Student: How does an antibody grip a site where exposed aromatic and aliphatic side chains lie among charged and polar ones? The target is a pentapeptide repeat protein from Nostoc, and the binder is an Fv.

Target sequence: MANRIHLSLLQNGEEWNNKVDLDPNFKADLSDADLSGQDFSYRNFTGANLANVNFNKCNLTGANFDKANLVRAKFKGAKLLSTYFTEANLSSADFSPYEKTMGNIVEPIKTDFSLANFTDAITDKANFTDVRFFKTTMPDRSLHTSH

Starting binder: VH: QVQLQESGPGLVKPSETLSLTCTVSGGSVTSFGYFWGWIRQPPGKGLEWIGSIDAAGITFYNPSLKSRVTISVDTSKNQFSLKMNSMTAADTAVYYCARWPRRTSSRGSSNPDEYRAYWGQGTLVTVSS VL: QSALTQPPSVSGAPGQRVAISCTGSSANPGAVLLIHWYQQLPRTAPKLLIYGNKNRPSGVPDRFSGSQSGTSASLVITGLQPEDEADYFCQSLNSAKQRYVFGTGTKVTVL

In silico complex, binder last:
Amino acid sequence: MANRIHLSLLQNGEEWNNKVDLDPNFKADLSDADLSGQDFSYRNFTGANLANVNFNKCNLTGANFDKANLVRAKFKGAKLLSTYFTEANLSSADFSPYEKTMGNIVEPIKTDFSLANFTDAITDKANFTDVRFFKTTMPDRSLHTSH
Amino acid sequence: QVQLQESGPGLVKPSETLSLTCTVSGGSVTSFGYFWGWIRQPPGKGLEWIGSIDAAGITFYNPSLKSRVTISVDTSKNQFSLKMNSMTAADTAVYYCARWPRRTSSRGSSNPDEYRAYWGQGTLVTVSS
Amino acid sequence: QSALTQPPSVSGAPGQRVAISCTGSSANPGAVLLIHWYQQLPRTAPKLLIYGNKNRPSGVPDRFSGSQSGTSASLVITGLQPEDEADYFCQSLNSAKQRYVFGTGTKVTVL
Repeated sequence: MANRIHLSLLQNGEEWNNKVDLDPNFKADLSDADLSGQDFSYRNFTGANLANVNFNKCNLTGANFDKANLVRAKFKGAKLLSTYFTEANLSSADFSPYEKTMGNIVEPIKTDFSLANFTDAITDKANFTDVRFFKTTMPDRSLHTSH
Repeated sequence: QVQLQESGPGLVKPSETLSLTCTVSGGSVTSFGYFWGWIRQPPGKGLEWIGSIDAAGITFYNPSLKSRVTISVDTSKNQFSLKMNSMTAADTAVYYCARWPRRTSSRGSSNPDEYRAYWGQGTLVTVSS
Repeated sequence: QSALTQPPSVSGAPGQRVAISCTGSSANPGAVLLIHWYQQLPRTAPKLLIYGNKNRPSGVPDRFSGSQSGTSASLVITGLQPEDEADYFCQSLNSAKQRYVFGTGTKVTVL
């Protein structure tokens, strides 16, 4: 369950990023939050608890999810451009299109998944052609390194 | 080690467009996690950030200059460039290109290379009739 | 776009301590929450001196230190040396909007 104070702080991107960047003991808890359809570009979510969070249709351009807990997080139709998931736990995360007929396909571009865990993630309809994998755990638990 | 070198005219007439190019060596303009940008310094004055572009082509501009500035990347030449319209005498400055890492975080990172900017040597641009 | 305010100059004798402040405008006093410091020798590009308020890159002497509190950041030089005579700039990054702002600059003079 998301911390109400953290949700309130998140609404100001400058204050949020300053808090995360400057306080190594700040442990953001946004778990189970419905954050769909918002612009979180360049937002610092490093180390955050984002379990079961709804990021559907979000603009996540330049967002930093390094070391975040994203277990069961939803990214349906999310924009992942220059996004960072280094060491993120993406177990069971959902990268499906937002709507089945003409949905927003998840197509990460210049996005870094190094050391991320995709165990059981739903990725079969997403396009991962312009990303970095490095010792990344794939949905079938195999390790993959691109380039 | 990445190196950056500015090139372009040293003299521009009032109302004309400045066009500068930064050539990158020892690294790639398409590398993840960097911003490629321009800063200027009028003689005897402080530094002013002009704008930046990332590997995905996303641009950010100083709001006071945004209406006159375009930054672009040429991946085939490993270069990025600055165009600034409607130059005036107030735009006379040394122009630097630079590369910054995308983000610094105090969360346990002590690696200075995650914060280190690399600067070009600068090129003087004079605006005079 | 408001620059970060610094004193125009500070001076000290060799071996002494000098401090350089960096403050945001009254309209945006929080602009100094995450600050980098640069040293600029004459006719050269700025060199990173302090990053993330207080961290020193390799090769920067420990007589340079940075701190940040409230609406102000500070660069301190202890044991002032003649080679420290230079211009010093603070720089902030609005990481949510990816905007860089530089300070007005401080000339350090070694007496």

Tutor: It must cover the oily patches while giving buried polar groups partners to replace water. Every structure and binding verdict here comes from a computed interface, with no experiment behind it. Binder residues carry HC or LC for the heavy or light chain, unmarked residues are the target's, and numbering is sequential along each chain. Each mutant is built on and compared with the reference, the best design so far.

Student: What do HC p.Phe32Glu and LC p.Gln98Lys do together?

Tutor: They are predicted to weaken binding greatly. HC Phe32 rests against Lys110, Thr111, Asp112, Val131 and Arg132, whereas glutamate only grazes Ser82 and Leu115. Nearby hydrogen bonds to Ser82 and Tyr84 also disappear. LC Lys98 still meets Tyr42, so the missing ring is the likelier cause, though neither mutation is isolated.

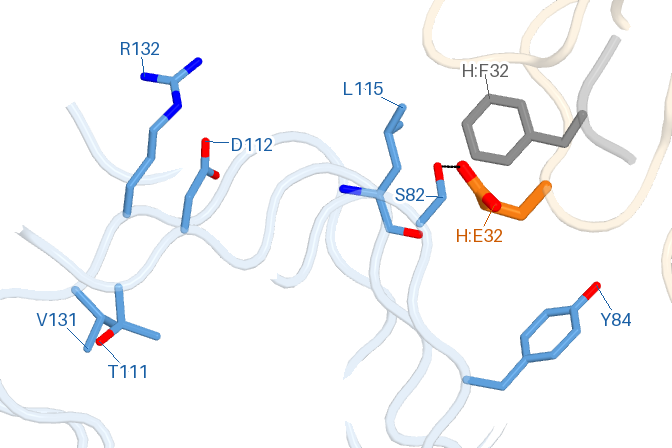
HC p.Phe32Glu, with the old side chain gray, the new one orange, and target residues including Thr111, Asp112 and Arg132 blue. In every panel, a dashed line is a polar contact in that particular model; only those that persist from model to model count as bonds in the text.

Student: What about HC p.Phe60Asp?

Tutor: Predicted binding weakens sharply. HC Phe60 lies against Tyr42, while aspartate finds no lasting partner, and contacts with Leu81 and Thr46 fade elsewhere. A short carboxylate probably makes poor cover for a tyrosine ring.

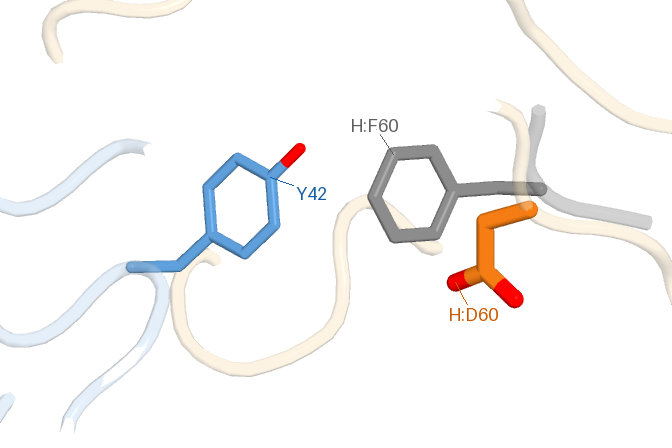
HC p.Phe60Asp with target Tyr42.

Student: And HC p.Gly33Phe with HC p.Ser106Lys?

Tutor: This mutant is predicted to weaken binding. The backbone of HC Gly33 hydrogen-bonds to Tyr84; phenylalanine merely brushes that residue, and the bond passes to HC Phe32. HC Lys106 just reaches Asp66, where serine had no stable contact, and LC Leu33 leaves Asn18. The loop may accommodate bulk poorly, but either mutation could be responsible.

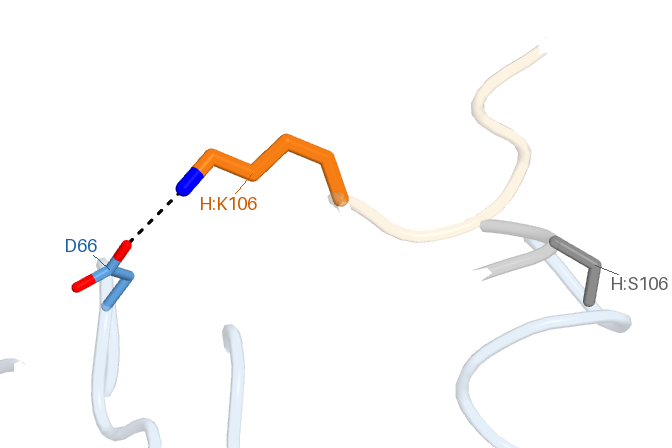
HC p.Ser106Lys with target Asp66, the old binder overlaid on the new pose.

Student: How does HC p.Ala117Asp fare?

Tutor: It is predicted to strengthen binding and becomes the reference. Neither side chain makes steady contact with the target. Elsewhere in CDR-H3, HC Arg102 gains packing and a hydrogen bond to the Gly62 backbone, and HC Arg107 settles against Pro24, although HC Phe35 in CDR-H1 loses Tyr42. The effect seems indirect, perhaps through how CDR-H3 is held.

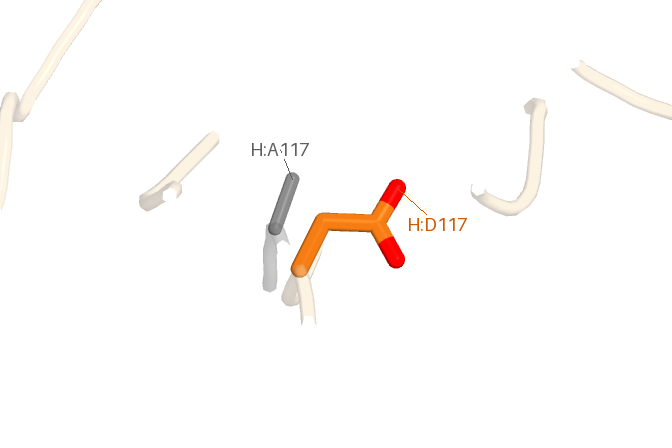
HC p.Ala117Asp, the old binder overlaid on the new pose, with no target residue near enough to draw.

Student: With that carried forward, what about HC p.Ile58Val and LC p.Ala96Gly?

Tutor: Binding is expected to weaken. HC Ile58 leans on Leu81, and LC Ala96 on Glu14 and Asn17, but their replacements make only glancing contacts. HC Arg107 also slips from Pro24 and Thr46. Each mutation removes a carbon and plausibly loosens the fit; their shares cannot be separated.

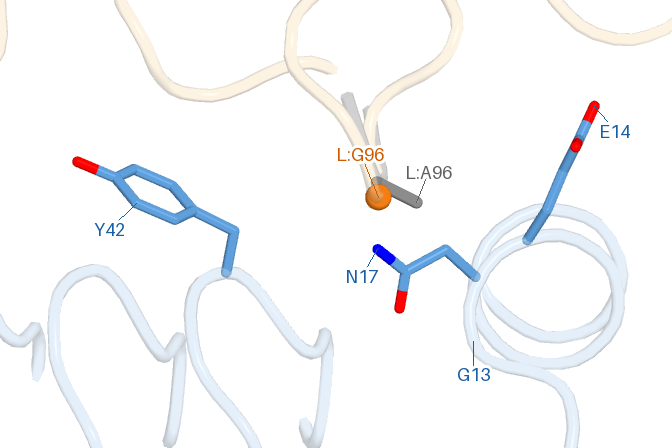
LC p.Ala96Gly with target Gly13, Glu14, Asn17 and Tyr42.

Student: What happens with HC p.Phe60Ile?

Tutor: Predicted binding is about the same, so the reference stays. Isoleucine covers Tyr42 as phenylalanine does, with mixed gains and losses elsewhere. Set beside the aspartate result, this suggests that the position needs hydrophobic bulk, not necessarily a ring.

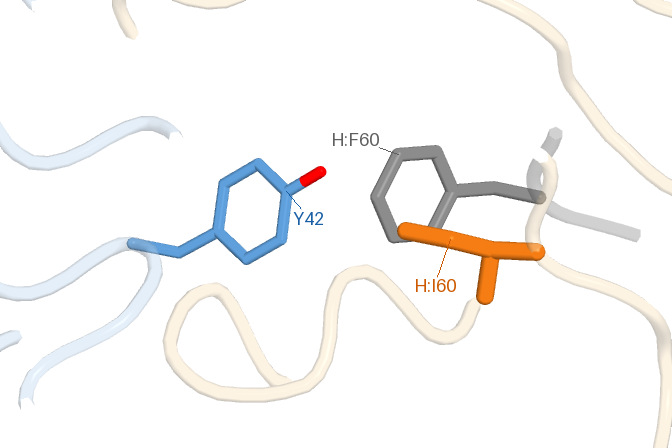
HC p.Phe60Ile with target Tyr42.

Student: And LC p.Leu34Asn?

Tutor: It leaves predicted binding essentially unchanged and is not kept. Leucine sits against Asp21, whereas asparagine hydrogen-bonds to Asn18 and touches Leu22 in the same helical region. Asp21 gains a hydrogen bond from HC Thr104 but loses one from LC Ser95, so the trades may cancel.

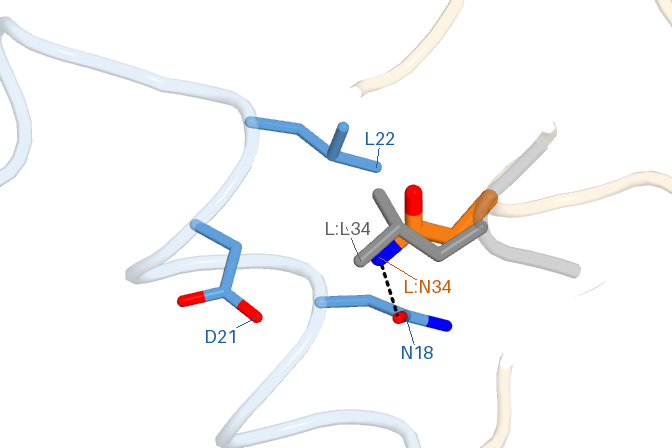
LC p.Leu34Asn with target Asn18, Asp21 and Leu22, the old binder overlaid on the new pose.

Student: What does HC p.Arg107Phe do?

Tutor: Modelled binding holds level, and the reference stands. Arginine hydrogen-bonds to the backbones of Val20, Asp23 and Phe26 and lies along Val20, Pro24 and Thr46. Phenylalanine retains only the Thr46 contact. The contacts do not explain why losing so much costs so little.

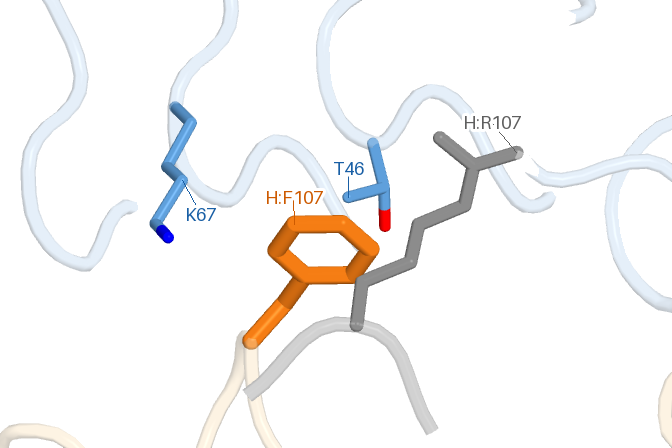
HC p.Arg107Phe with target Thr46 and Lys67, the old binder overlaid on the new pose.

Student: How about HC p.Gly33Leu with HC p.Ser110Leu?

Tutor: The pair is predicted to weaken binding. HC Leu33 skims Tyr84 and Asp112 without glycine's backbone bond to Tyr84. HC Ser110 hydrogen-bonds to Glu87 through both backbone and side chain, while leucine there has no steady partner. HC Arg102 also loses Gly62. Other mutants shed a Glu87 bond at little cost, which casts suspicion on HC position 33 without proving it.

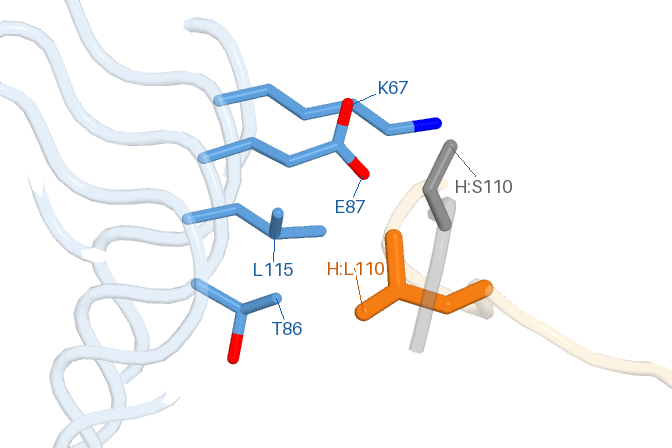
HC p.Ser110Leu with target Lys67, Thr86, Glu87 and Leu115.

Student: And HC p.Ser106Arg?

Tutor: No real change in binding is predicted, so serine stays. It only brushes Asp21, and arginine makes no lasting contact. This position probably has room for a long cation, hinting that HC p.Gly33Phe is the costly half of the earlier pair with lysine.

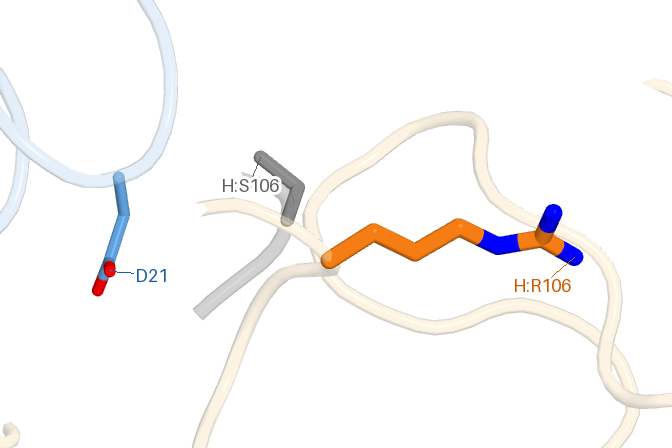
HC p.Ser106Arg with target Asp21.

Student: What follows from HC p.Ala56Leu and LC p.Gln98Asp?

Tutor: Predicted binding weakens greatly. In the reference, HC Ala56 nestles against Leu81 and Lys110, and LC Gln98 against Tyr42. The mutant cannot be placed reliably on the target, so its contacts are unknown. Crowding by leucine and an unwelcome charge beside Tyr42 are both possible.

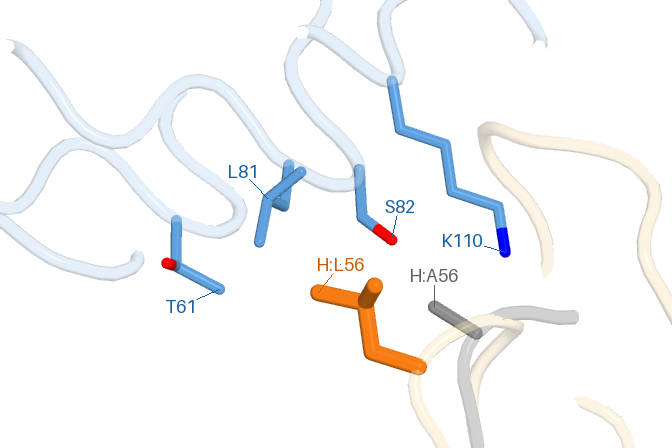
HC p.Ala56Leu with target Thr61, Leu81, Ser82 and Lys110.

Student: What about LC p.Leu34Ser?

Tutor: Binding is expected to stay much the same, and the reference is retained. Serine gives up leucine's contact with Asp21 and only grazes Asn18 and Leu22. Asp21 again swaps LC Ser95 for HC Thr104 as a hydrogen-bond partner. Leucine's bulk appears dispensable here.

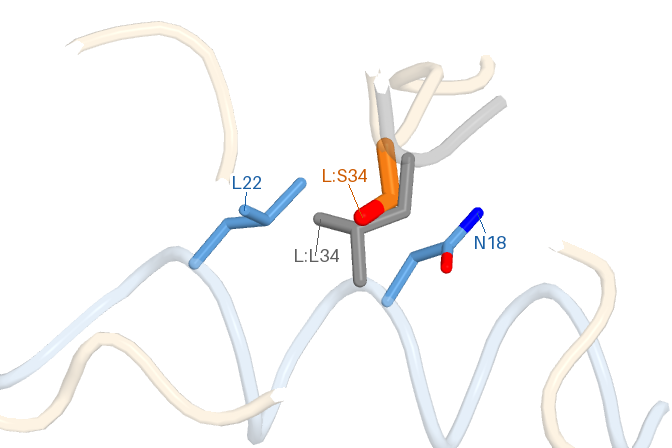
LC p.Leu34Ser with target Asn18 and Leu22, the old binder overlaid on the new pose.

Student: And HC p.Ala55Met together with LC p.Leu34Asn?

Tutor: They are predicted to strengthen binding, and both enter the reference. HC Met55 rests on Lys110, as alanine does. LC Asn34 again trades Asp21 for Leu22 and a hydrogen bond to Asn18, while HC Phe32 gains packing against Tyr84 and Asp112. Since the asparagine alone is neutral, methionine appears to matter, by itself or in combination. Its longer chain may better cover the hydrocarbon stem of Lys110.

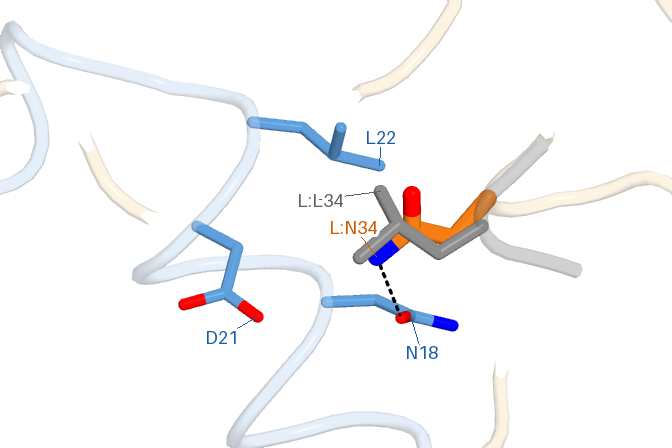
LC p.Leu34Asn with target Asn18, Asp21 and Leu22, the old binder overlaid on this mutant's pose.

Student: How does LC p.Leu33Ser compare?

Tutor: Predicted binding hardly moves, so leucine remains. Both side chains make only faint contact with Asn18 and Leu22, which suggests a tolerant position at the rim.

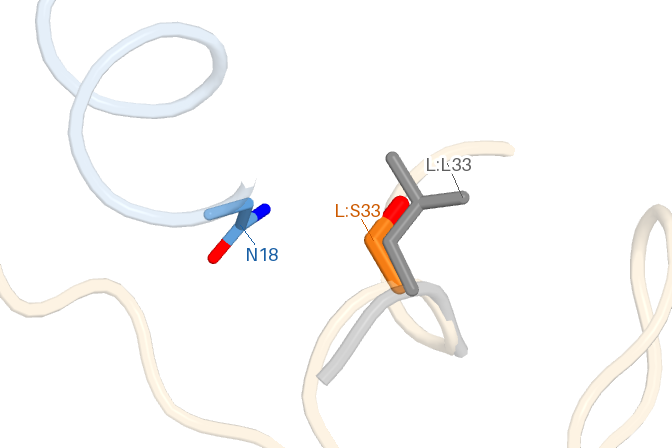
LC p.Leu33Ser with target Asn18.

Student: What about HC p.Phe32Lys with LC p.Ser95Glu?

Tutor: A large weakening of binding is predicted. HC Lys32 keeps Tyr84 and Asp112, even forming a salt bridge to the latter, but loses the ring's contacts with Lys110, Thr111 and Arg132. LC Glu95 forfeits serine's hydrogen bond to Asn17 and only skims Tyr42. The salt bridge from HC Arg103 to Asp66 also breaks. The new charge pair apparently cannot repay these losses, though blame cannot be divided between the mutations.

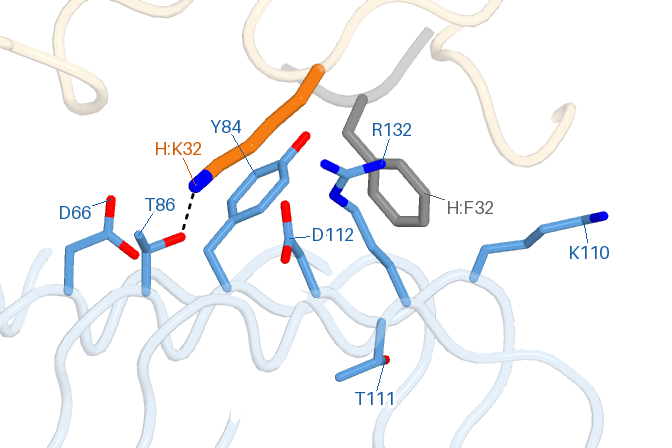
HC p.Phe32Lys with target residues including Tyr84, Lys110, Asp112 and Arg132.

Student: Which design comes out best overall?

Tutor: The one carrying HC p.Ala55Met, HC p.Ala117Asp and LC p.Leu34Asn. It is predicted to bind more strongly than the start, with a confidently modelled interface.

Final binder: VH: QVQLQESGPGLVKPSETLSLTCTVSGGSVTSFGYFWGWIRQPPGKGLEWIGSIDMAGITFYNPSLKSRVTISVDTSKNQFSLKMNSMTAADTAVYYCARWPRRTSSRGSSNPDEYRDYWGQGTLVTVSS VL: QSALTQPPSVSGAPGQRVAISCTGSSANPGAVLNIHWYQQLPRTAPKLLIYGNKNRPSGVPDRFSGSQSGTSASLVITGLQPEDEADYFCQSLNSAKQRYVFGTGTKVTVL

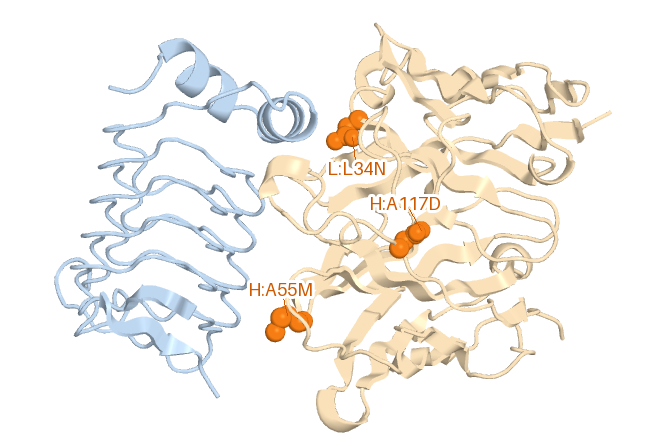
The final complex, with the target pale blue, the binder pale orange, and side chains that differ from the start as orange spheres.

Student: So what does this target want from a binder?

Tutor: The predictions favor well-fitted nonpolar cover: an aromatic HC Phe32 among Tyr84, Lys110 and Arg132, a hydrophobe at HC position 60 against Tyr42, HC Ile58 on Leu81, and HC Met55 with a small HC Ala56 beside Lys110. Several of these preferences rest on paired mutations.

Polar partners surround that packing. HC Gly33 bonds to Tyr84, HC Asp54 and HC Arg102 to Ser82, and HC Arg103 to Asp66, although those last three binder positions are never varied. LC Asn34 and LC Ser95 meet Asn18 and Asn17, while HC Asp117 seems to help from outside the interface. HC positions 106 and 107 and LC positions 33 and 34 look more forgiving.

The predictions argue against aspartate at HC position 60 and, less certainly, against charge at HC position 32, bulk at HC positions 33 and 56, acids at LC positions 95 and 98, and trimming HC Ile58 or LC Ala96.